Interviewer: The target is a DUF4157 domain-containing protein from Bacteroidales.

Target sequence: MLRELLFLASMLFTDISKVRRLRLKPMTHFPFRGYLLLMWCGIIVFRRENRSRIVELMRSGEWSELLRHETVHLEQARRCGGWKRFYLSYLWQWLKCKPWKKPYKKAYYDNPYEKEAYKN

Starting nanobody, numbered sequentially along the chain: QVQLQESGGGLVQSGGSLRLSCAASRNGARHLSAGWYRQAPGNQRELVASIFGEDNTNYVDSVKGRFTISRDIAENTVYLQMNSLNPEDTAVYYCKGEFVEYKRLDDYWGKGTQVTVSS

Predicted complex (target, then binder):
Amino acid sequence: MLRELLFLASMLFTDISKVRRLRLKPMTHFPFRGYLLLMWCGIIVFRRENRSRIVELMRSGEWSELLRHETVHLEQARRCGGWKRFYLSYLWQWLKCKPWKKPYKKAYYDNPYEKEAYKN
Amino acid sequence: QVQLQESGGGLVQSGGSLRLSCAASRNGARHLSAGWYRQAPGNQRELVASIFGEDNTNYVDSVKGRFTISRDIAENTVYLQMNSLNPEDTAVYYCKGEFVEYKRLDDYWGKGTQVTVSS
């Protein structure tokens, strides 16, 4: 767990202007359960236990829709001026959705960053 | 969000057949896998059959050769063809599905359908 946390934390310092495509990265402890995948600092993280689910999703033709969604987050991060600024803003917008007063799925969909990603 | 509706249960004589159906109520969620579980009175719910993707099936030993799981991806429907039924197959049968809405993976269960096999 600690090695993977340190890797993810180190990604916050990477140069966002050098991200040209979203790359897949298998991990043991991330993303948290209930998420099939997560875009983090220009990489798509998935749990090794879900590899076959990722392959099936890629075969389904819905992969391009998923990539489009995560590309909006990349563009949001560019507008914020970096990964650290983006994630702080994302957290703030999420807290404004009052996640302790609603199901986590509703708090997720209410976040303006997620609303934009689903619209586009 | 996703609701699963089982149908096709009922009372059948030993040696008979039933076909269970499980329809998902929501379009837009990707149905990655499905399974049929059963629970007889006094027992824990047990896996009977599962299907992953289009054709990766698995069965508990007691139903191999008698039951067939299949799915219609276009209709978001999963089937369990049950042949050569015997009284030991009597149980409430539940459908389970794994669904993805973009990046979230969630499990959903149906309400169950009673299958009763008389001797």

Designer: Every structure and every effect on binding discussed here is computed, not measured.

Interviewer: The first round is L105P, in the binder's CDR3. The leucine lies against target R53 and shares a backbone hydrogen bond with target G34. What happens?

Designer: It ranks worse, so the starting design remains the baseline. No reliable pose emerges. Proline lacks a backbone NH and restricts the loop's shape, so it may disturb both the bond and the packing.

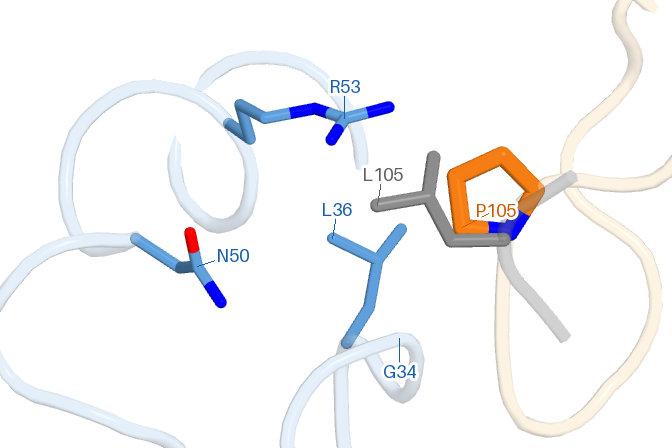
L105P near target G34, L36 and R53, with the old side chain gray, the new one orange and target residues blue. These views use one predicted model apiece and draw its polar contacts as dashes; only those that persist from model to model count as bonds in the text.

Interviewer: In CDR1, binder R30 rests on target S60 and E62. How does R30Y fare?

Designer: Predicted affinity is higher, and Y30 joins the baseline. The tyrosine keeps both contacts and adds a hydrogen bond to target E56, although binder Y102 loses touch with target Y118. A rigid ring with a hydroxyl probably suits this polar, helical surface.

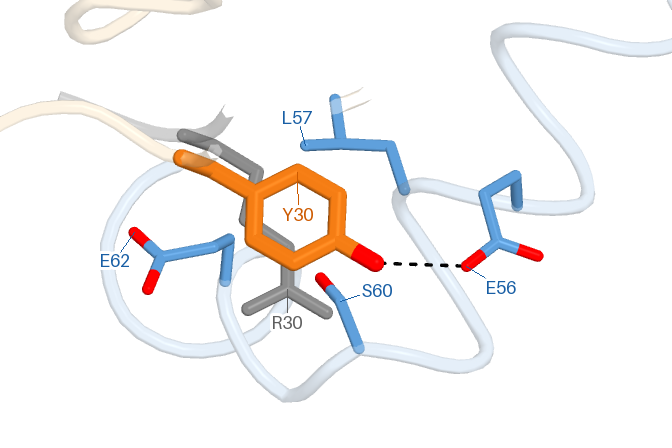
R30Y beside target E56, L57, S60 and E62.

Interviewer: What about E98L/L105V in CDR3? Binder E98 forms a salt bridge with target R53, and L105 has its backbone bond to target G34.

Designer: The pair ranks far worse and is dropped. The binder cannot be placed with confidence. Leucine cannot make the salt bridge and valine shortens the side chain at 105, but this round cannot divide the blame.

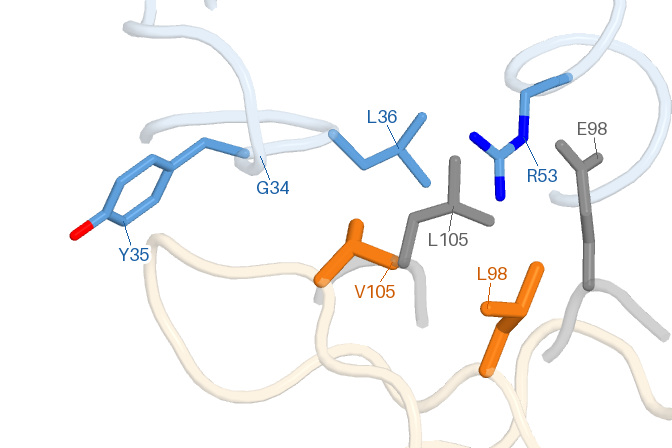
E98L/L105V with target G34, Y35, L36 and R53.

Interviewer: Y30Q/L32I changes two CDR1 residues. Y30 bonds to target E56 and touches S60 and E62, while L32 sits against target R53 and E56. What is the result?

Designer: Predicted affinity is far lower, with no dependable pose, so the baseline stands. Losing the ring could matter, as could branching closer to the backbone at 32. Neither swap is isolated here.

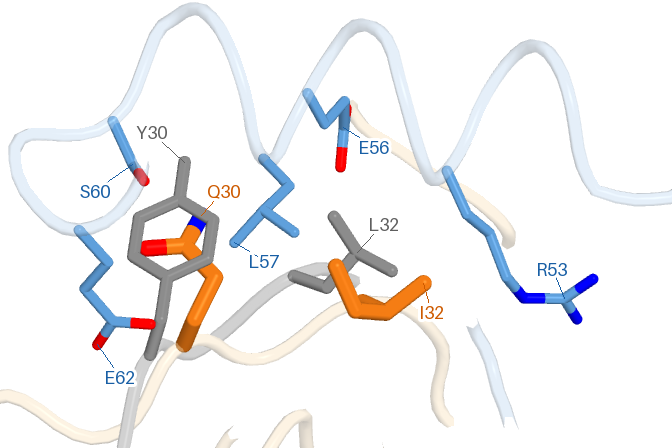
Y30Q/L32I with target R53, E56, L57, S60 and E62.

Interviewer: Binder R104, in CDR3, lies against target Y35 and hydrogen bonds to it. What does R104F do?

Designer: It ranks better and is carried forward with Y30. Phenylalanine gives up the hydrogen bond but contacts target Y35, Y104, K105, Y108 and Y109. Binder E98, Y102 and K103 also gain packing, on target R53, Y118 and Y35 respectively. This tyrosine-rich patch seems to prefer a neutral ring to a positive charge next to its lysine.

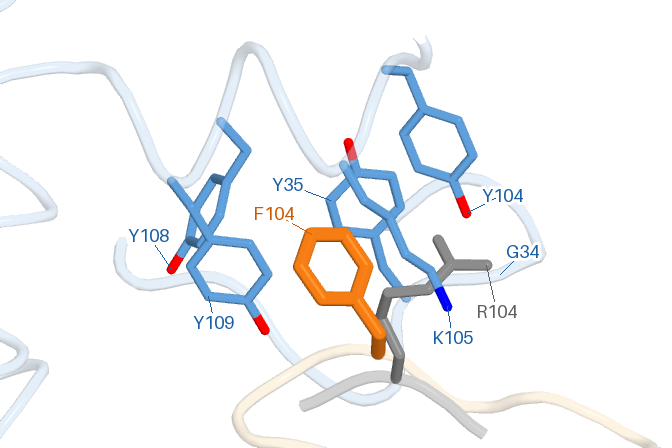
R104F among target Y35, Y104, K105, Y108 and Y109.

Interviewer: Binder Y30 now touches target L57 as well as S60 and E62, and still bonds to E56. And with Y30M?

Designer: That ranks far worse, so tyrosine stays. Methionine finds no lasting contact with the target, and binder Y102 comes away from target H69. A flexible chain with no hydroxyl apparently replaces neither the ring's packing nor its hydrogen bond.

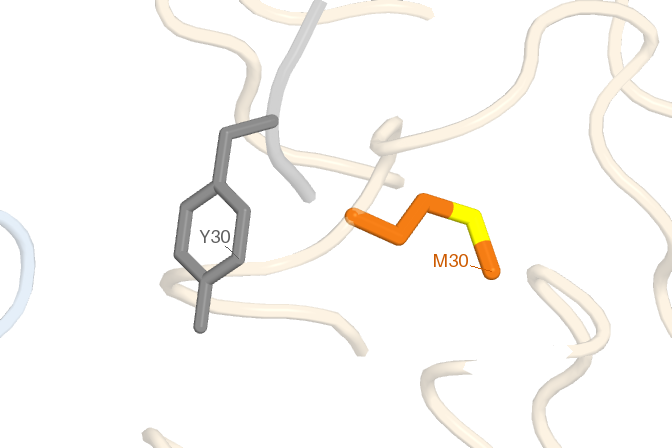
Y30M, with the old binder laid onto the new pose.

Interviewer: Next is L105N. In this baseline the binder's leucine touches target L36 and R53, alongside its backbone bond to G34.

Designer: Predicted affinity is much lower, and leucine is kept. There is no trustworthy pose to inspect. Asparagine is similar in size and could still make the backbone bond, which suggests that the nonpolar side chain matters in itself.

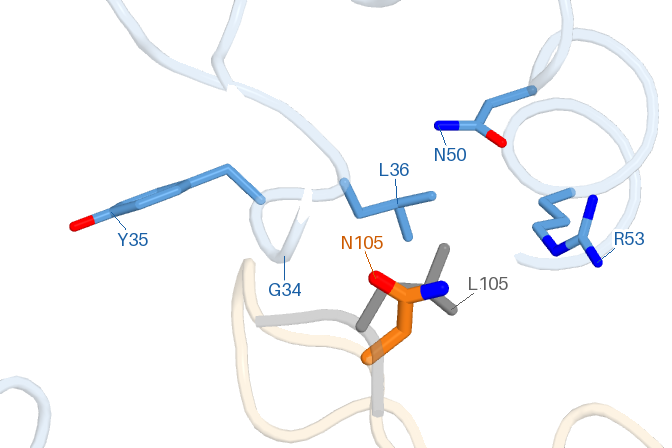
L105N near target G34, Y35, L36, N50 and R53.

Interviewer: How about Y30P, replacing the binder tyrosine that bonds to target E56 and covers L57, S60 and E62?

Designer: It ranks far worse and is set aside. Proline only grazes target E62. It probably lacks the reach to cover this patch, and it has no donor to offer target E56.

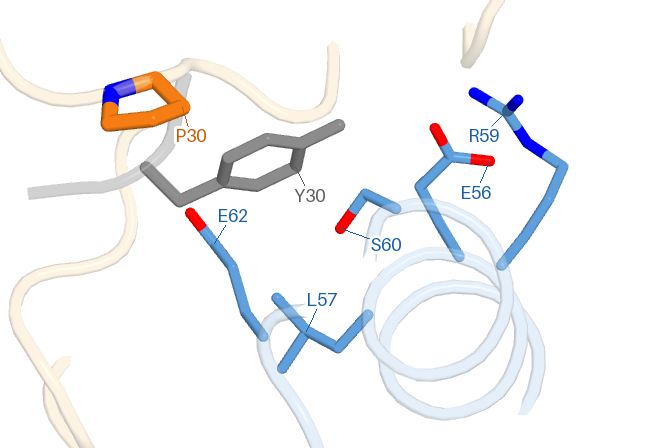
Y30P beside target E56, L57, S60 and E62.

Interviewer: Binder L32 leans on target R53 and E56. What comes of L32Y?

Designer: A far lower predicted affinity, so L32 remains. Tyrosine keeps both contacts and bonds to the backbone of target R53, and binder E101 gains a salt bridge with target K105. However, binder Y30 loses its packing on target L57 and E62. The larger ring may displace its neighbour, though the contacts alone don't explain so large a drop.

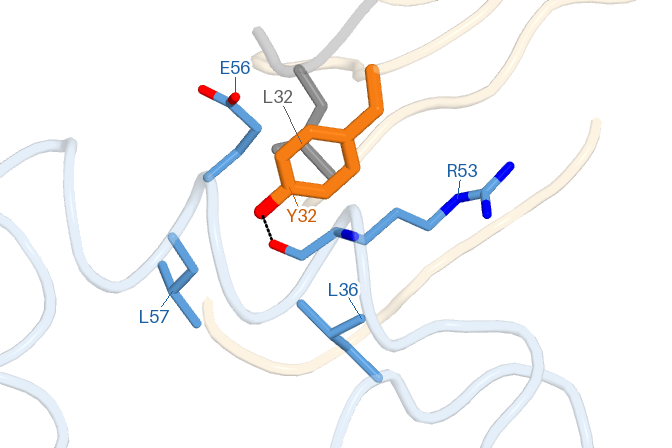
L32Y with target L36, R53, E56 and L57.

Interviewer: In CDR3, K103 touches target Y35, L37 and Y108, and its backbone pairs with that of target L36. Where does K103L land?

Designer: It ranks worse than the baseline, which keeps lysine. Leucine makes backbone bonds to target L36 and L37 and still touches L37, while binder E101 picks up target Y109. But position 103 no longer meets target Y35 or Y108, a loss that may outweigh those gains.

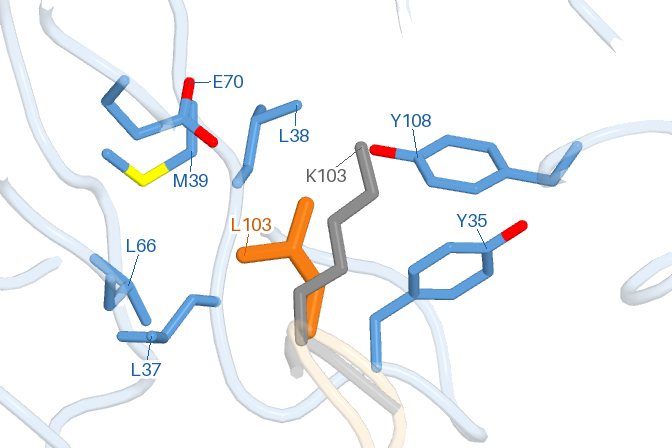
K103L near target Y35, L37, E70 and Y108.

Interviewer: Binder F104 contacts target Y35, Y104, K105, Y108 and Y109. What does F104M change?

Designer: Predicted affinity is lower, so phenylalanine holds its place. Methionine retains target Y35, K105 and Y108 but misses Y104 and Y109, while binder V100 gains target L57. A thin nonpolar chain likely fills this aromatic patch less fully than a flat ring.

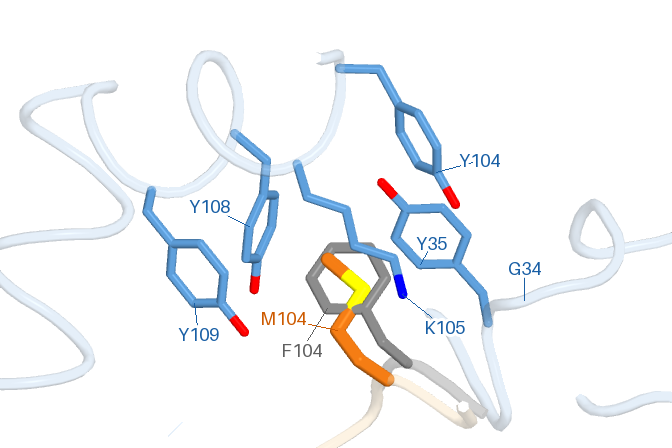
F104M among target Y35, Y104, K105, Y108 and Y109.

Interviewer: R26, in CDR1, just brushes target E62. What is the effect of R26Q?

Designer: It ranks about the same, and the baseline keeps R26. Glutamine makes no persistent contact. The position seems peripheral, with the arginine's charge contributing little despite the nearby glutamate.

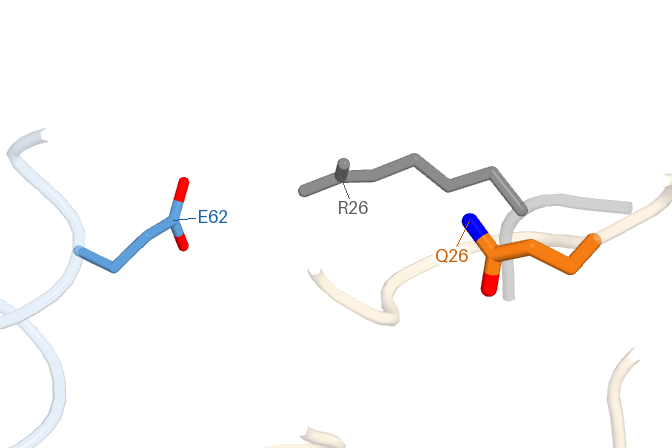
R26Q with target E62.

Interviewer: And G53A in CDR2? The binder's glycine is only just in reach of target E56.

Designer: Predicted affinity is essentially unchanged, so glycine stays. Alanine does settle against target E56, but a methyl group beside a charged side chain presumably adds little.

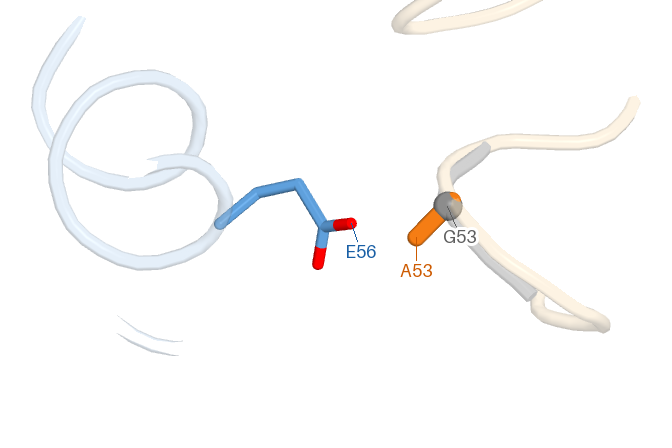
G53A with target E56.

Interviewer: F104I replaces the binder ring that sits among target Y35, Y104, K105, Y108 and Y109. How does it compare?

Designer: It ranks worse and is not kept. Isoleucine reaches only target Y35. Binder Y102 also loses target H69, and binder K103 loses target Y35. Together with the methionine result, this suggests that the site wants an aromatic ring's breadth as well as hydrophobicity.

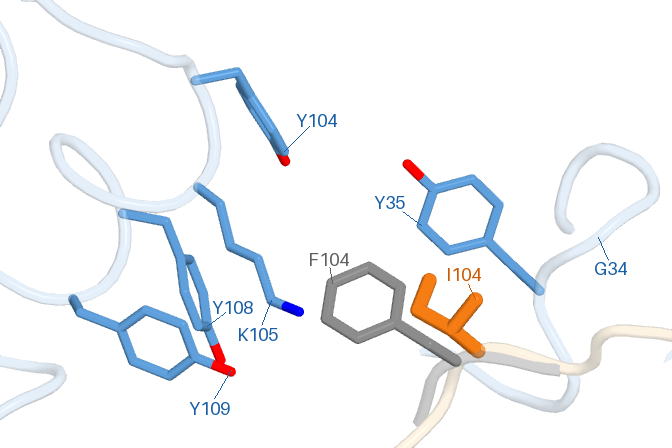
F104I with target Y35, Y104, K105, Y108 and Y109.

Interviewer: Binder E98 lies against target R53 and forms a salt bridge with it. What follows from E98Y?

Designer: Predicted affinity is far lower, and E98 is retained. No convincing pose is found. Lost charge pairing is a plausible cause, and would fit the earlier pair containing E98L, though tyrosine's bulk may also interfere.

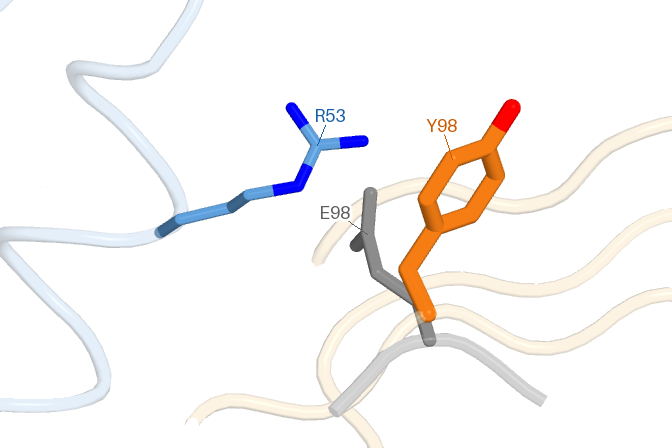
E98Y beside target R53.

Interviewer: Then L32K, where the binder's leucine contacts target R53 and E56?

Designer: The design ranks far worse, leaving the baseline as it is, and its placement is uncertain. Lysine might pair with target E56, but it would also bring a positive charge close to target R53. Given the tyrosine result too, a medium-sized nonpolar residue appears to fit best.

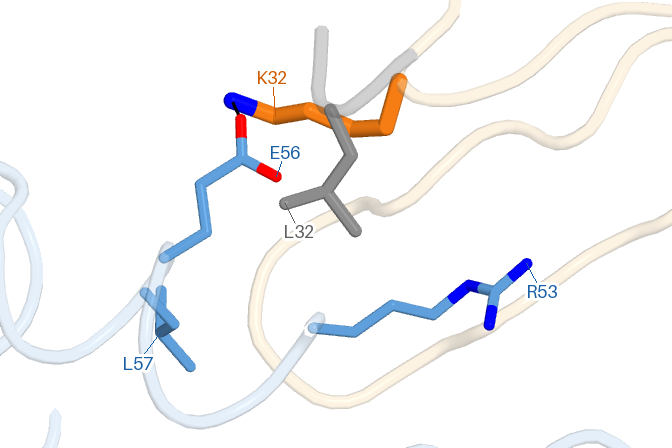
L32K near target R53, E56 and L57.

Interviewer: Y102, in CDR3, rests against target L66, H69 and Y118. How does Y102H do?

Designer: It ranks better, and H102 enters the baseline alongside Y30 and F104. Histidine touches target Y109 and Y118 and hydrogen bonds to Y109, giving up L66 and H69 in this pose. Its smaller ring, whose nitrogens can donate or accept hydrogen bonds, may sit more comfortably among these tyrosines.

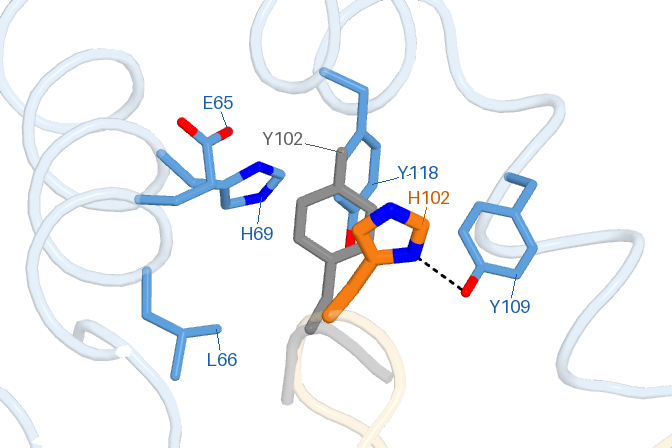
Y102H among target L66, H69, Y109 and Y118.

Interviewer: What about L105G? The binder's leucine currently has its backbone bond to target G34 and its contact with target R53.

Designer: Predicted affinity is much lower, so leucine stays, and the pose is unresolved. Glycine removes the side chain and loosens the backbone. As with the other swaps here, the likely lesson is that leucine's packing helps hold the loop in place.

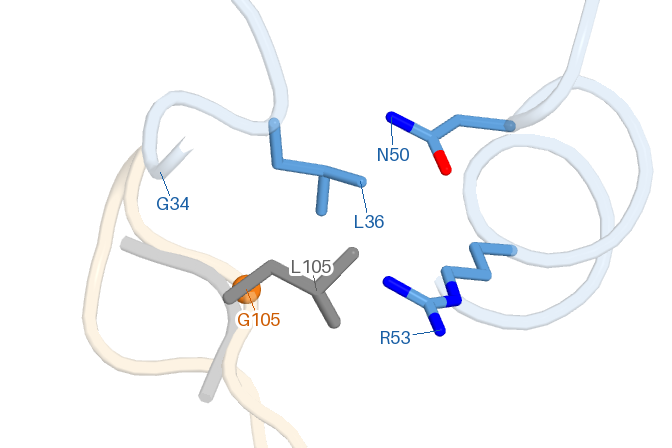
L105G near target G34, L36, N50 and R53.

Interviewer: Take E101K/K103P in CDR3. E101 skims target Y109. K103 now contacts target Y35 and Y108, bonds to the backbone of L36 and forms a salt bridge with E70. What happens?

Designer: The pair ranks better, and both swaps are kept. K101 makes a backbone hydrogen bond to target Y109. P103 loses the salt bridge but preserves the tyrosine contacts and the bond to target L36. Binder H102 gains backbone hydrogen bonds to target Y109 and Y118, plus another hydrogen bond to Y118. Proline may steady the loop in a useful shape, but neither swap can be credited alone.

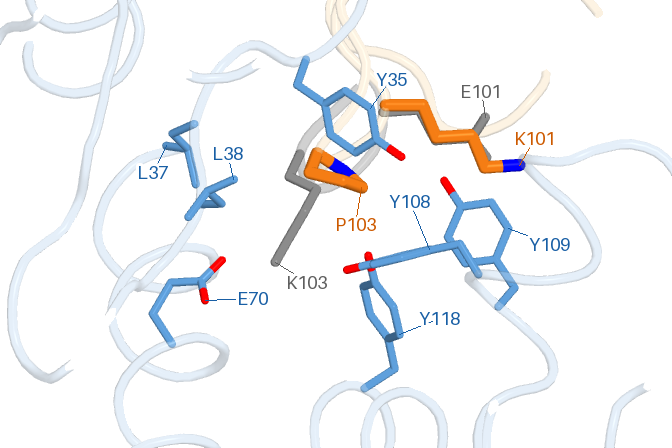
E101K/K103P with target Y35, E70, Y108, Y109 and Y118.

Interviewer: Which design is best overall?

Designer: The one carrying R30Y/E101K/Y102H/K103P/R104F. It ranks far better than the start, and its interface is predicted with confidence.

Final sequence: QVQLQESGGGLVQSGGSLRLSCAASRNGAYHLSAGWYRQAPGNQRELVASIFGEDNTNYVDSVKGRFTISRDIAENTVYLQMNSLNPEDTAVYYCKGEFVKHPFLDDYWGKGTQVTVSS

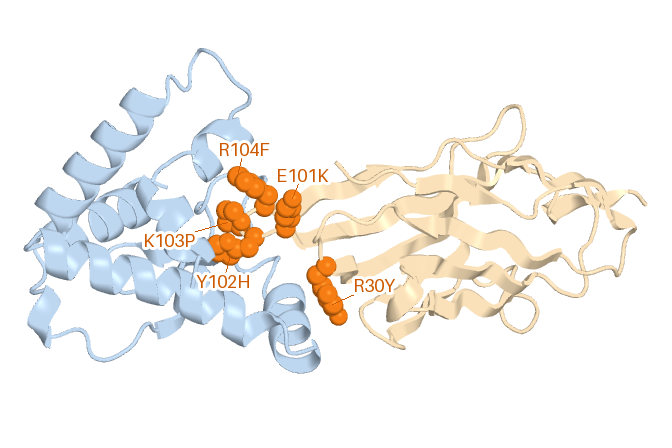
The whole final complex, with the target pale blue, the binder pale orange and the side chains that differ from the start as orange spheres.

Interviewer: What does this target want from a binder?

Designer: The predictions favor covering two regions. The first surrounds target R53, E56 and L57. Here they favor a tyrosine at binder position 30, for packing and a hydrogen bond, leucines at 32 and 105, and a glutamate at 98 to pair with target R53. Binder F52 also lies on this helix, and binder E54 bridges to target R59, though no swap tests either.

The second comprises the target's G34 to L36 loop and the nearby tyrosines. Binder positions 103 and 105 bond to that loop backbone to backbone. The favored side chains are an aromatic ring at 104 and a histidine at 102, which in the final model touches target L66 and H69 and bonds to E70, Y109 and Y118. Binder K101 and P103 are supported as a pair. Binder V100 on target L36, and the salt bridge from binder D106 to target K105, complete the interface but are untested.

The predictions argue against giving up the ring at binder position 30 or 104, removing the acid at 98, putting a bulky or positive residue at 32, or placing glycine, proline or asparagine at 105. At 103, they disfavor a leucine that leaves target Y35 and Y108 uncovered. Small changes at binder positions 26 and 53 make little difference, and new hydrogen bonds appear to be a poor trade when they cost established packing.